The target is a ribosomal-protein-alanine acetyltransferase from Methanosarcinaceae.

Target sequence: MIRKAKFSDLKEILEIERMSFPNPWPEGIFYSFTGHPGFVVYQTEKNITGYLIIFVVNSYAHLANIAVHPHHRRQGIGSVLIRWSIEYAARRGLKAIFLEVRENSTQVQEFYRRYGFSVRGRIRNYYPDDNALVMERKVNNK

Starting nanobody binder: DVQLQASGGGSVQAGGSLRLSCVASQNVSSFFKVGWYRQVPGSQRERVALILNQHTAYAGSVEGRFTISRDNAKNSIYLQMNNLKPEDSAVYYCRAYGFGGYWGQGTQVTVSS

Here is the predicted structure of the unmutated complex.
């Protein structure tokens, strides 16, 4: 079940963030995004098992953060989150969604390709130990 | 391409203040993420301040003492550093993102006790 993030979710979200990324975002960013329509969680019964942050940049949606709890991966949660982000952009009449992904994470890149993303660019040394690919998906406003 | 130029570093006694500036060659209003980072030799760069979209956040070690801001009219990003401590000594870098990522050249900050 996807819903807007609440302040009471932040402890679980920060736990997932720390487990998912070597350079986690500062806690204050998550606090400041709370209540934003692009900050949502995936909730299973009593637990937060995934989240994303998406926001508007000009005529594009930027999917800036997405994570699934390591113990709940490969259960389709990532697919639900990415479909929700596509709906977010479509509902707002945006041209496309873009995101950054590690150049060396080929499995994650293939996941995004299955949802219609393609590589549009490359940012050298975006991550401390890796480049980023910039991937984009055009949004059909139907 | 976008060029970033960081300045405003220098030497200051503990308790003092400095204001770092980062001037972009392009309009900074198109950047969705801007930040200041610092690095002590032998360590990874640490994020100290961030503007993501219109939301700001700080590293715990600098919260309440540092303020990040931007001035779109001057294509500039600032870091106001107050009540400086010796542990704030580092090379400071600015970074900005639009559809690509850009690092500023670093500026040295040295805080003496």
């Amino acid at each position: 079940m996807i819903r807007k993030a609440k302040f009471s979710d932040l402890k679980e979200i920060l736990e997932i963030e720390r487990m998912s990324f070597p350079n986690p975002w500062p806690e204050g960013i998550f606090y400041s995004f709370t209540g934003h329509p692009g900050f949502v969680v995936y909730q299973t019964e009593k637990n937060i098992t995934g989240y994303l942050i998406i926001f508007v940049v000009n005529s594009y949606a930027h999917l800036a953060n997405i994570a699934v709890h390591p113990h709940h991966r490969r259960q389709g949660i990532g697919s639900v989150l990415i479909r929700w982000s596509i709906e977010y952009a479509a509902r707002r009449g945006l041209k496309a969604i873009f995101l950054e992904v590690r150049e060396n994470s080929t499995q994650v890149q293939e996941f995004y390709r299955r949802y219609g993303f393609s590589v549009r660019g490359r940012i050298r040394n975006y991550y401390p130990d890796d480049n980023a690919l910039v991937m984009e998906r055009k949004v059909n406003n139907k | 391409d976008v060029q970033l130029q960081a300045s405003g570093g220098g030497s200051v006694q503990a308790g003092g203040s400095l204001r770092l500036s980062c001037v972009a060659s392009q309009n900074v209003s198109s950047f969705f993420k801007v930040g200041w980072y610092r690095q002590v030799p032998g360590s990874q760069r640490e994020r100290v301040a961030l503007i993501l979209n219109q939301h700001t956040a700080y590293a715990g070690s600098v919260e309440g003492r540092f303020t990040i801001s931007r001035d779109n009219a001057k294509n500039s990003i600032y870091l106001q550093m107050n009540n400086l401590k010796p542990e704030d000594s580092a090379v400071y870098y600015c970074r900005a993102y639009g559809f690509g990522g850009y690092w500023g050249q670093g500026t040295q900050v040295t805080v003496s006790s």

All structures and binding outcomes described here are computed, and none has been measured.

## Step 1

In the binder's CDR2, His55 hydrogen-bonds to target Ser32 and touches Phe33, while Ala57 rests against target Gly28 and Ile29. What do His55Asn and Ala57Met do together?

Prediction: The pair is computed to be unfavorable, and the starting design remains the current lead. No reliable bound structure emerges. Methionine may crowd the space that alanine fits, but neither mutation is tested alone.

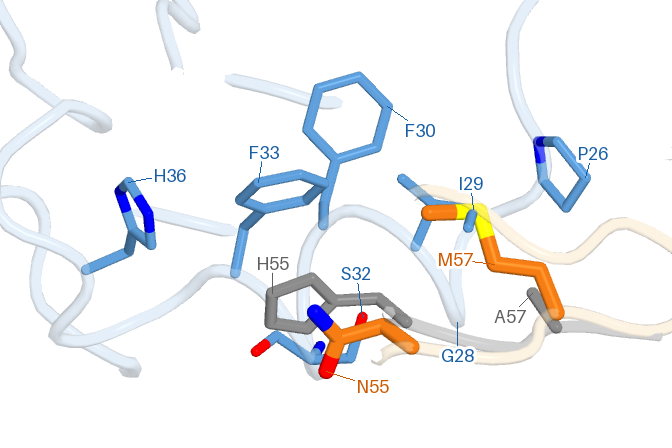
His55Asn and Ala57Met are overlaid on the earlier pose, with old side chains gray, new ones orange and target residues, including Ile29, Ser32 and Phe33, blue. The close-ups each come from a single predicted structure, whose polar contacts are dashed; the description keeps to bonds found in a majority of the models.

## Step 2

Binder Thr56, in CDR2, only grazes target Gly28, Ile29 and Ser32. How does the more hydrophobic Thr56Ile fare?

Prediction: It underperforms the current lead in silico. Its placement on the target is uncertain, so contacts do not explain the loss.

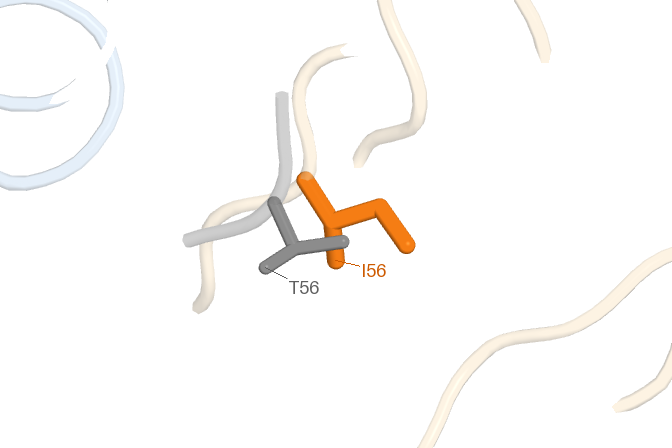
Thr56Ile is shown with no target residue close enough to draw.

## Step 3

Binder Asn53, also in CDR2, lies against target Phe55. What happens when Asn53Met is combined with Thr56Leu at the edge of the interface?

Prediction: The variant is a poorer predicted binder, without a dependable pose. Both hydrophobic replacements for Thr56 accompany losses, hinting that this site prefers threonine, although Asn53Met could contribute.

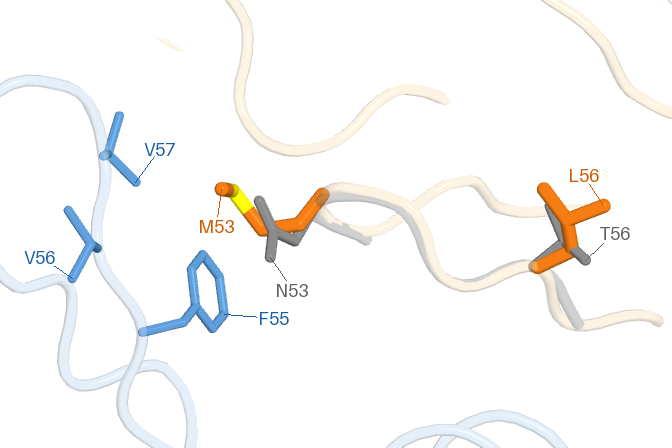
Asn53Met and Thr56Leu are overlaid on the earlier pose near target Phe55, Val56 and Val57.

## Step 4

Leu50 in the binder's CDR2 makes a hydrophobic contact with Ile29 on a target helix. What follows from Leu50Pro?

Prediction: This design is expected to be a weaker binder and cannot be placed with confidence. Proline lacks leucine's reach and backbone NH, so it may both shorten the contact and distort the binder.

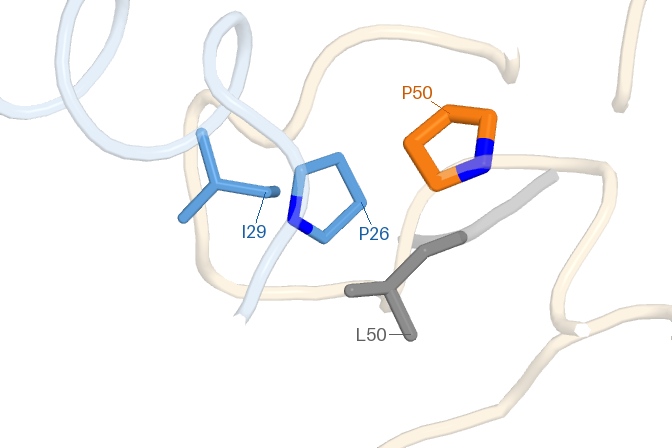
Leu50Pro is overlaid on the earlier pose beside target Pro26 and Ile29.

## Step 5

Binder Phe32, in CDR1, sits against Val57, His62 and Phe98 on the target's strands, and binder Ala57 meets target Gly28 and Ile29. What is the effect of Phe32Ile with Ala57Lys?

Prediction: The combination underperforms in silico, and its binding geometry is unresolved. Either losing the aromatic ring or putting a long, charged side chain beside target Ile29 could be responsible.

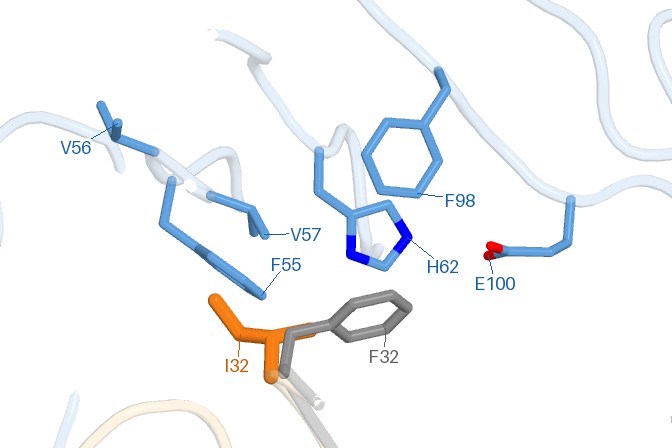
Phe32Ile is overlaid on the earlier pose among target Phe55, Val57, His62 and Phe98.

## Step 6

In the binder's CDR3, Phe99 touches target Tyr60 and Phe98. What comes of adding a hydroxyl through Phe99Tyr?

Prediction: The mutation is computed to be favorable and enters the current lead. Tyr99 leaves target Tyr60, keeps Phe98 and hydrogen-bonds to Glu136. Nearby, binder Tyr97 gains packing and a hydrogen bond with target Glu100. Pairing hydroxyls with carboxylates probably helps, though the benefit may come through either tyrosine.

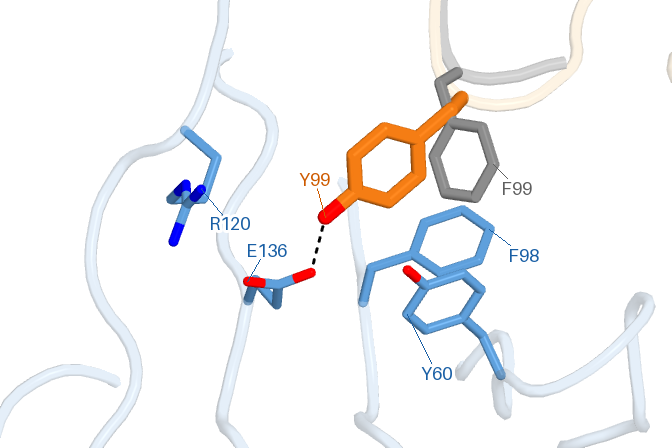
Phe99Tyr appears with target Tyr60, Phe98, Arg120 and Glu136.

## Step 7

Binder Asn53 contacts target Phe55, while Arg95 in CDR3 leans on target Tyr126 and hydrogen-bonds to its backbone. How do Asn53Arg and Arg95Phe affect the design?

Prediction: The result is a far better predicted binder, and both mutations are kept. Arg53 still meets target Phe55, and Phe95 trades the hydrogen bond for packing against both target Ile123 and Tyr126. Binder Tyr99 moves from target Phe98 to Arg120, and framework Trp103 switches its hydrogen bond from the backbone of target Asn125 to that of Arg124. The new ring plausibly suits its hydrophobic neighbors, but the gain belongs to the pair.

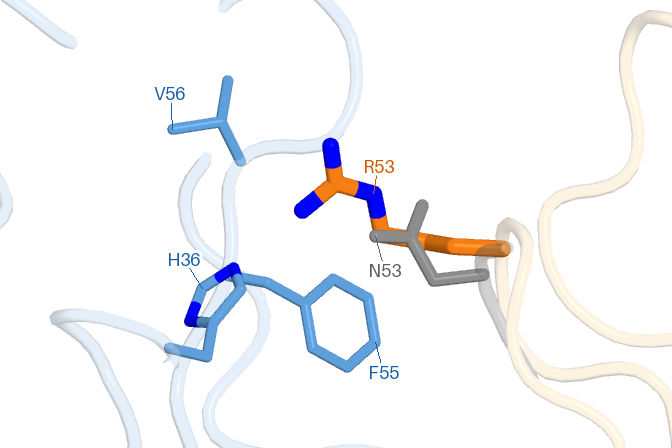
Asn53Arg is drawn beside target His36, Phe55 and Val56.

## Step 8

Binder Phe95 now spans target Ile123 and Tyr126. What does Phe95Leu, hydrophobic but not aromatic, do?

Prediction: It is computed to be unfavorable, so phenylalanine stays. Leu95 retains target Tyr126 but misses Ile123, and binder Tyr97 also loses its contact with Tyr126. Leucine seems too small to cover this patch.

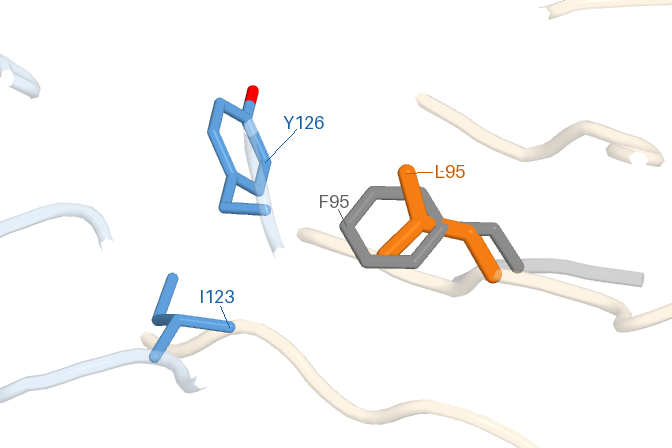
Phe95Leu is shown with target Ile123 and Tyr126.

## Step 9

Binder Thr56 has no consistent target contact in the current lead, whereas Phe95 touches target Ile123 and Tyr126. How does Thr56Ala with Phe95Trp compare?

Prediction: The variant is expected to be a much weaker binder, and no trustworthy pose is found. Tryptophan may be too bulky here, though removing threonine could also alter the shape of CDR2.

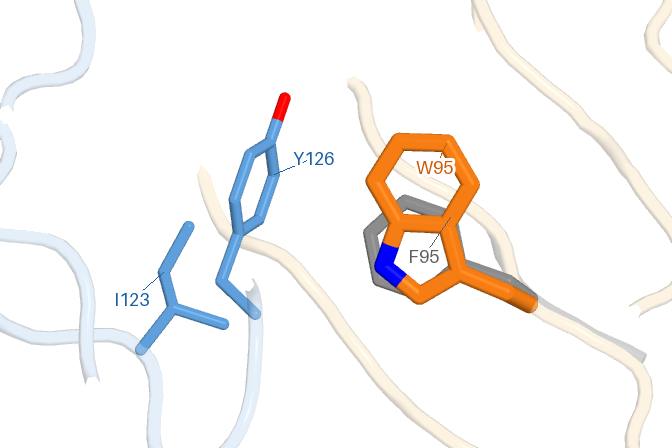
Phe95Trp appears next to target Ile123 and Tyr126.

## Step 10

Tyr58 in the binder's CDR2 just brushes target Pro26. What happens when Tyr58Asp accompanies Phe95Leu, which replaces the ring lying against target Ile123 and Tyr126?

Prediction: This pair underperforms badly in silico and has no well-defined bound structure. Phe95Leu alone costs less, so Tyr58Asp probably adds to the damage, perhaps by removing support for CDR2.

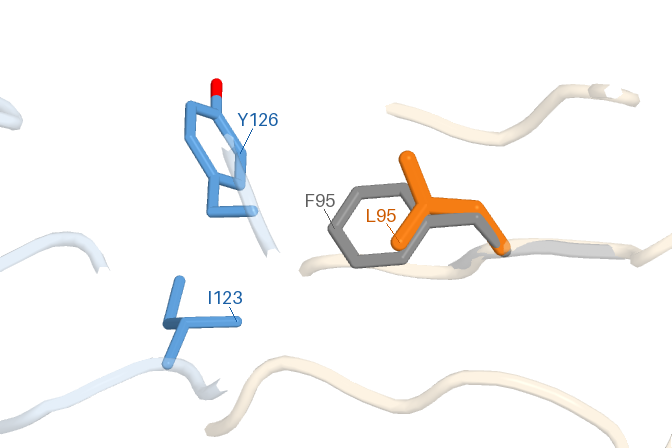
Phe95Leu is overlaid on the earlier pose near target Ile123 and Tyr126.

## Step 11

Binder Phe32 contacts target Phe55, Val57, His62 and Phe98. Binder Tyr97, in CDR3, hydrogen-bonds to target Glu100 and packs against it, Ile123 and Tyr126. What do Phe32Asp and Tyr97Ala do?

Prediction: Together they are computed to be strongly unfavorable. Asp32 gains a hydrogen bond to target His62 but loses Phe98, and Ala97 makes no lasting contact. The new polar bond apparently cannot replace what the two aromatic residues supply.

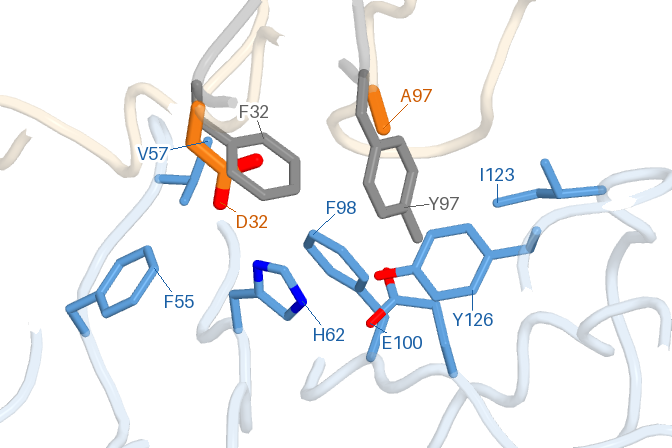
Phe32Asp and Tyr97Ala are shown with target residues including His62, Phe98, Glu100 and Tyr126.

## Step 12

Binder Phe32 covers the target patch around His62 and Phe98, and binder Leu50 meets target Ile29. What results from Phe32Ile plus Leu50Ile?

Prediction: The design is a much poorer predicted binder. Ile32 no longer reaches target Phe98, Ile50 only skims target Ile29, and binder Tyr97 slips off target Tyr126. Both sites remain hydrophobic, which suggests that shape and reach matter at one or both.

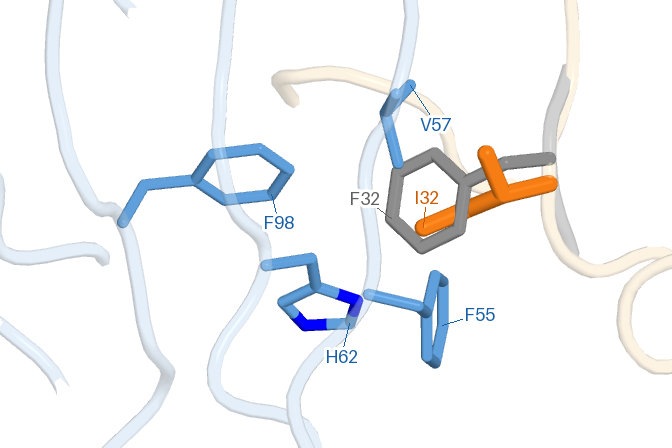
Phe32Ile is drawn among target Phe55, Val57, His62 and Phe98.

## Step 13

Phe32Leu and Leu50Met replace the same binder residues, which face the target's strands and Ile29 respectively. How do these side chains fare?

Prediction: They underperform by a wide margin in silico, with no reliable contacts to inspect. Loss of the Phe32 ring is again a possible cause, but it is not separated from the change at Leu50.

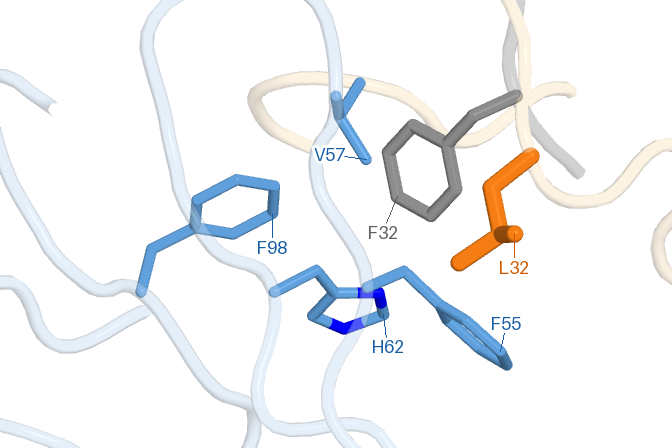
Phe32Leu appears with target Phe55, Val57, His62 and Phe98.

## Step 14

Binder Phe32 lies on the patch containing target Phe98, and binder Tyr97 engages target Glu100, Ile123 and Tyr126. What is the effect of enlarging both through Phe32Trp and Tyr97Trp?

Prediction: A much weaker binder is expected. Trp32 adds target Ala64 and a hydrogen bond to His62 but gives up Phe98. Trp97 still bonds to target Glu100, yet exchanges Ile123 and Tyr126 for His62 and Phe98. The larger rings seem to redirect packing away from useful partners.

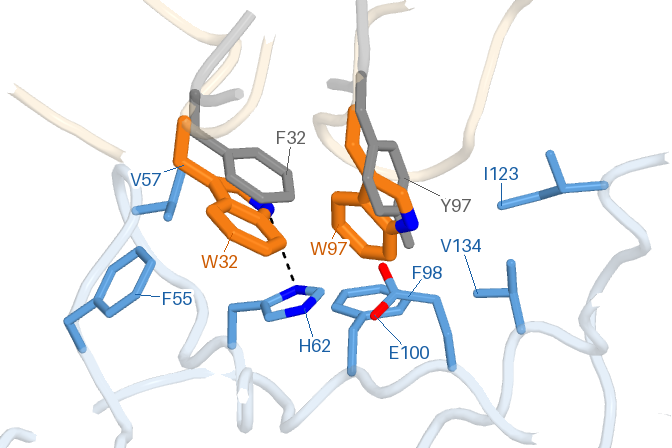
Phe32Trp and Tyr97Trp are shown with target residues including His62, Phe98, Glu100 and Ile123.

## Step 15

Binder His55 hydrogen-bonds to target Ser32 and touches Phe33. Binder Tyr99 rests on target Arg120 and bonds to it through its own backbone. What follows from His55Asn with Tyr99Thr?

Prediction: The variant outperforms in silico and becomes the current lead. Asn55 keeps the bond to target Ser32 without touching Phe33, and Thr99 has no persistent contact. Binder framework Arg45 gains a hydrogen bond to the backbone of target Asn125. The smaller side chains may let the binder settle differently, but their own contacts do not explain the gain.

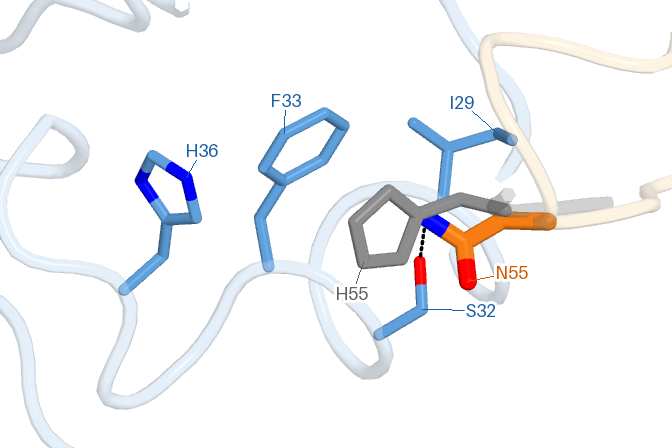
His55Asn is drawn near target Ile29, Ser32, Phe33 and His36.

## Step 16

Binder Tyr97 still hydrogen-bonds to target Glu100 and lies against Ile123 and Tyr126. What does Tyr97Val do on its own?

Prediction: It is computed to be highly unfavorable. Val97 scarcely reaches those residues and cannot form the hydrogen bond. Binder Arg45 also loses target Asn125, and binder Leu50 loses target Ile29, suggesting that the tyrosine helps seat the whole interface.

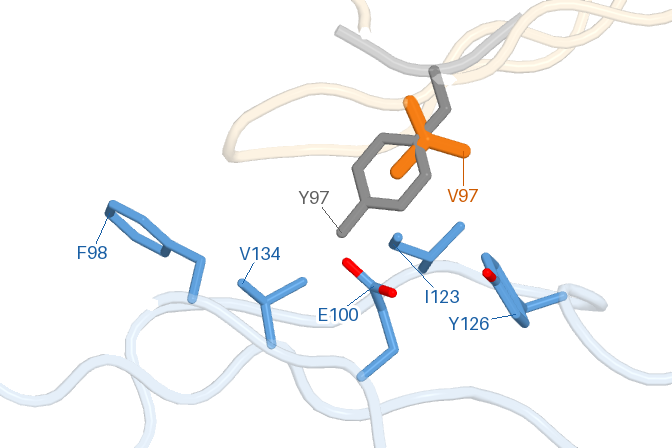
Tyr97Val appears with target residues including Glu100, Ile123 and Tyr126.

## Step 17

Lys33 in the binder's CDR1 hydrogen-bonds to target Tyr126, which binder Phe95 contacts along with Ile123. How do Lys33Arg and Phe95Ala compare with the current lead?

Prediction: They give a far poorer predicted binder whose pose is uncertain. Alanine probably leaves the hydrophobic patch uncovered, in keeping with Phe95Leu, while arginine's share is unknown.

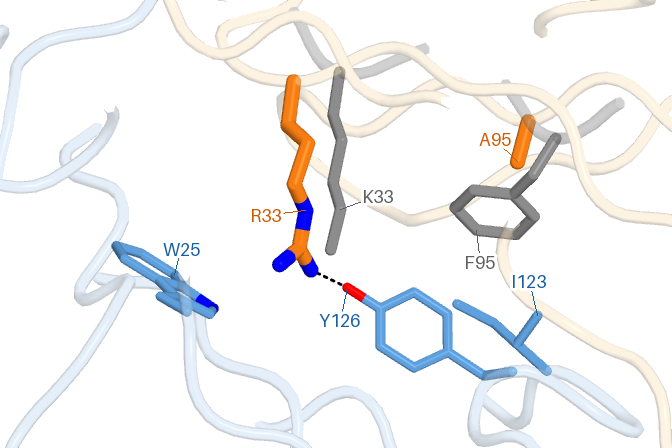
Lys33Arg and Phe95Ala are shown beside target Trp25, Ile123 and Tyr126.

## Step 18

Binder Ala57 touches target Pro26 and Ile29, and binder Tyr97 contacts target Glu100, Ile123 and Tyr126. What happens with Ala57Ser and Tyr97Asp?

Prediction: The pair underperforms severely in silico and yields no convincing pose. Aspartate removes the ring and may be repelled by target Glu100, although serine could also contribute.

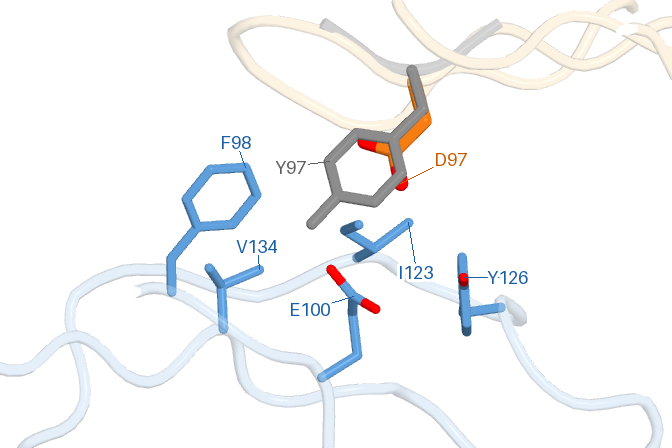
Tyr97Asp is overlaid on the earlier pose near target Glu100, Ile123 and Tyr126.

## What the predictions favor

The best design is the one from step 15, carrying Asn53Arg, His55Asn, Arg95Phe and Phe99Thr. It is expected to be a far stronger binder than the start, and its interface is modelled with confidence.

Final sequence: DVQLQASGGGSVQAGGSLRLSCVASQNVSSFFKVGWYRQVPGSQRERVALILRQNTAYAGSVEGRFTISRDNAKNSIYLQMNNLKPEDSAVYYCFAYGTGGYWGQGTQVTVSS

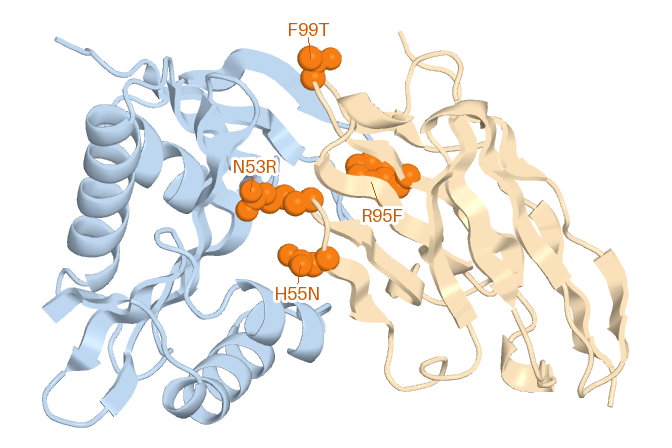
The final complex shows the target in pale blue and the binder in pale orange, with side chains that differ from the start as orange spheres.

The predictions favor aromatic residues of the proper size at the heart of the interface. Binder Phe95 covers target Ile123 and Tyr126, and binder Tyr97 shares that patch while hydrogen-bonding to target Glu100. Single mutations support both. Binder Phe32 fits target Phe55, Val57, His62 and Phe98, though its evidence comes only from paired mutations.

In CDR2, the favored design sets hydrophobic Leu50, Leu52 and small Ala57 against target Ile29. Binder Arg53 lies along target Phe33 and Phe55 and hydrogen-bonds to His36, while binder Asn55 offers a polar partner to target Ser32. Binder Lys33, Arg45 and Trp103 add hydrogen bonds to the target loop around Tyr126. Binder position 99 needs no ring.

The predictions argue against shrinking binder residues 95 or 97, proline at 50 and isoleucine at 56. Less directly, paired mutations also discourage replacing Phe32, tryptophan at 95 or 97, long side chains at 57 and aspartate at 58.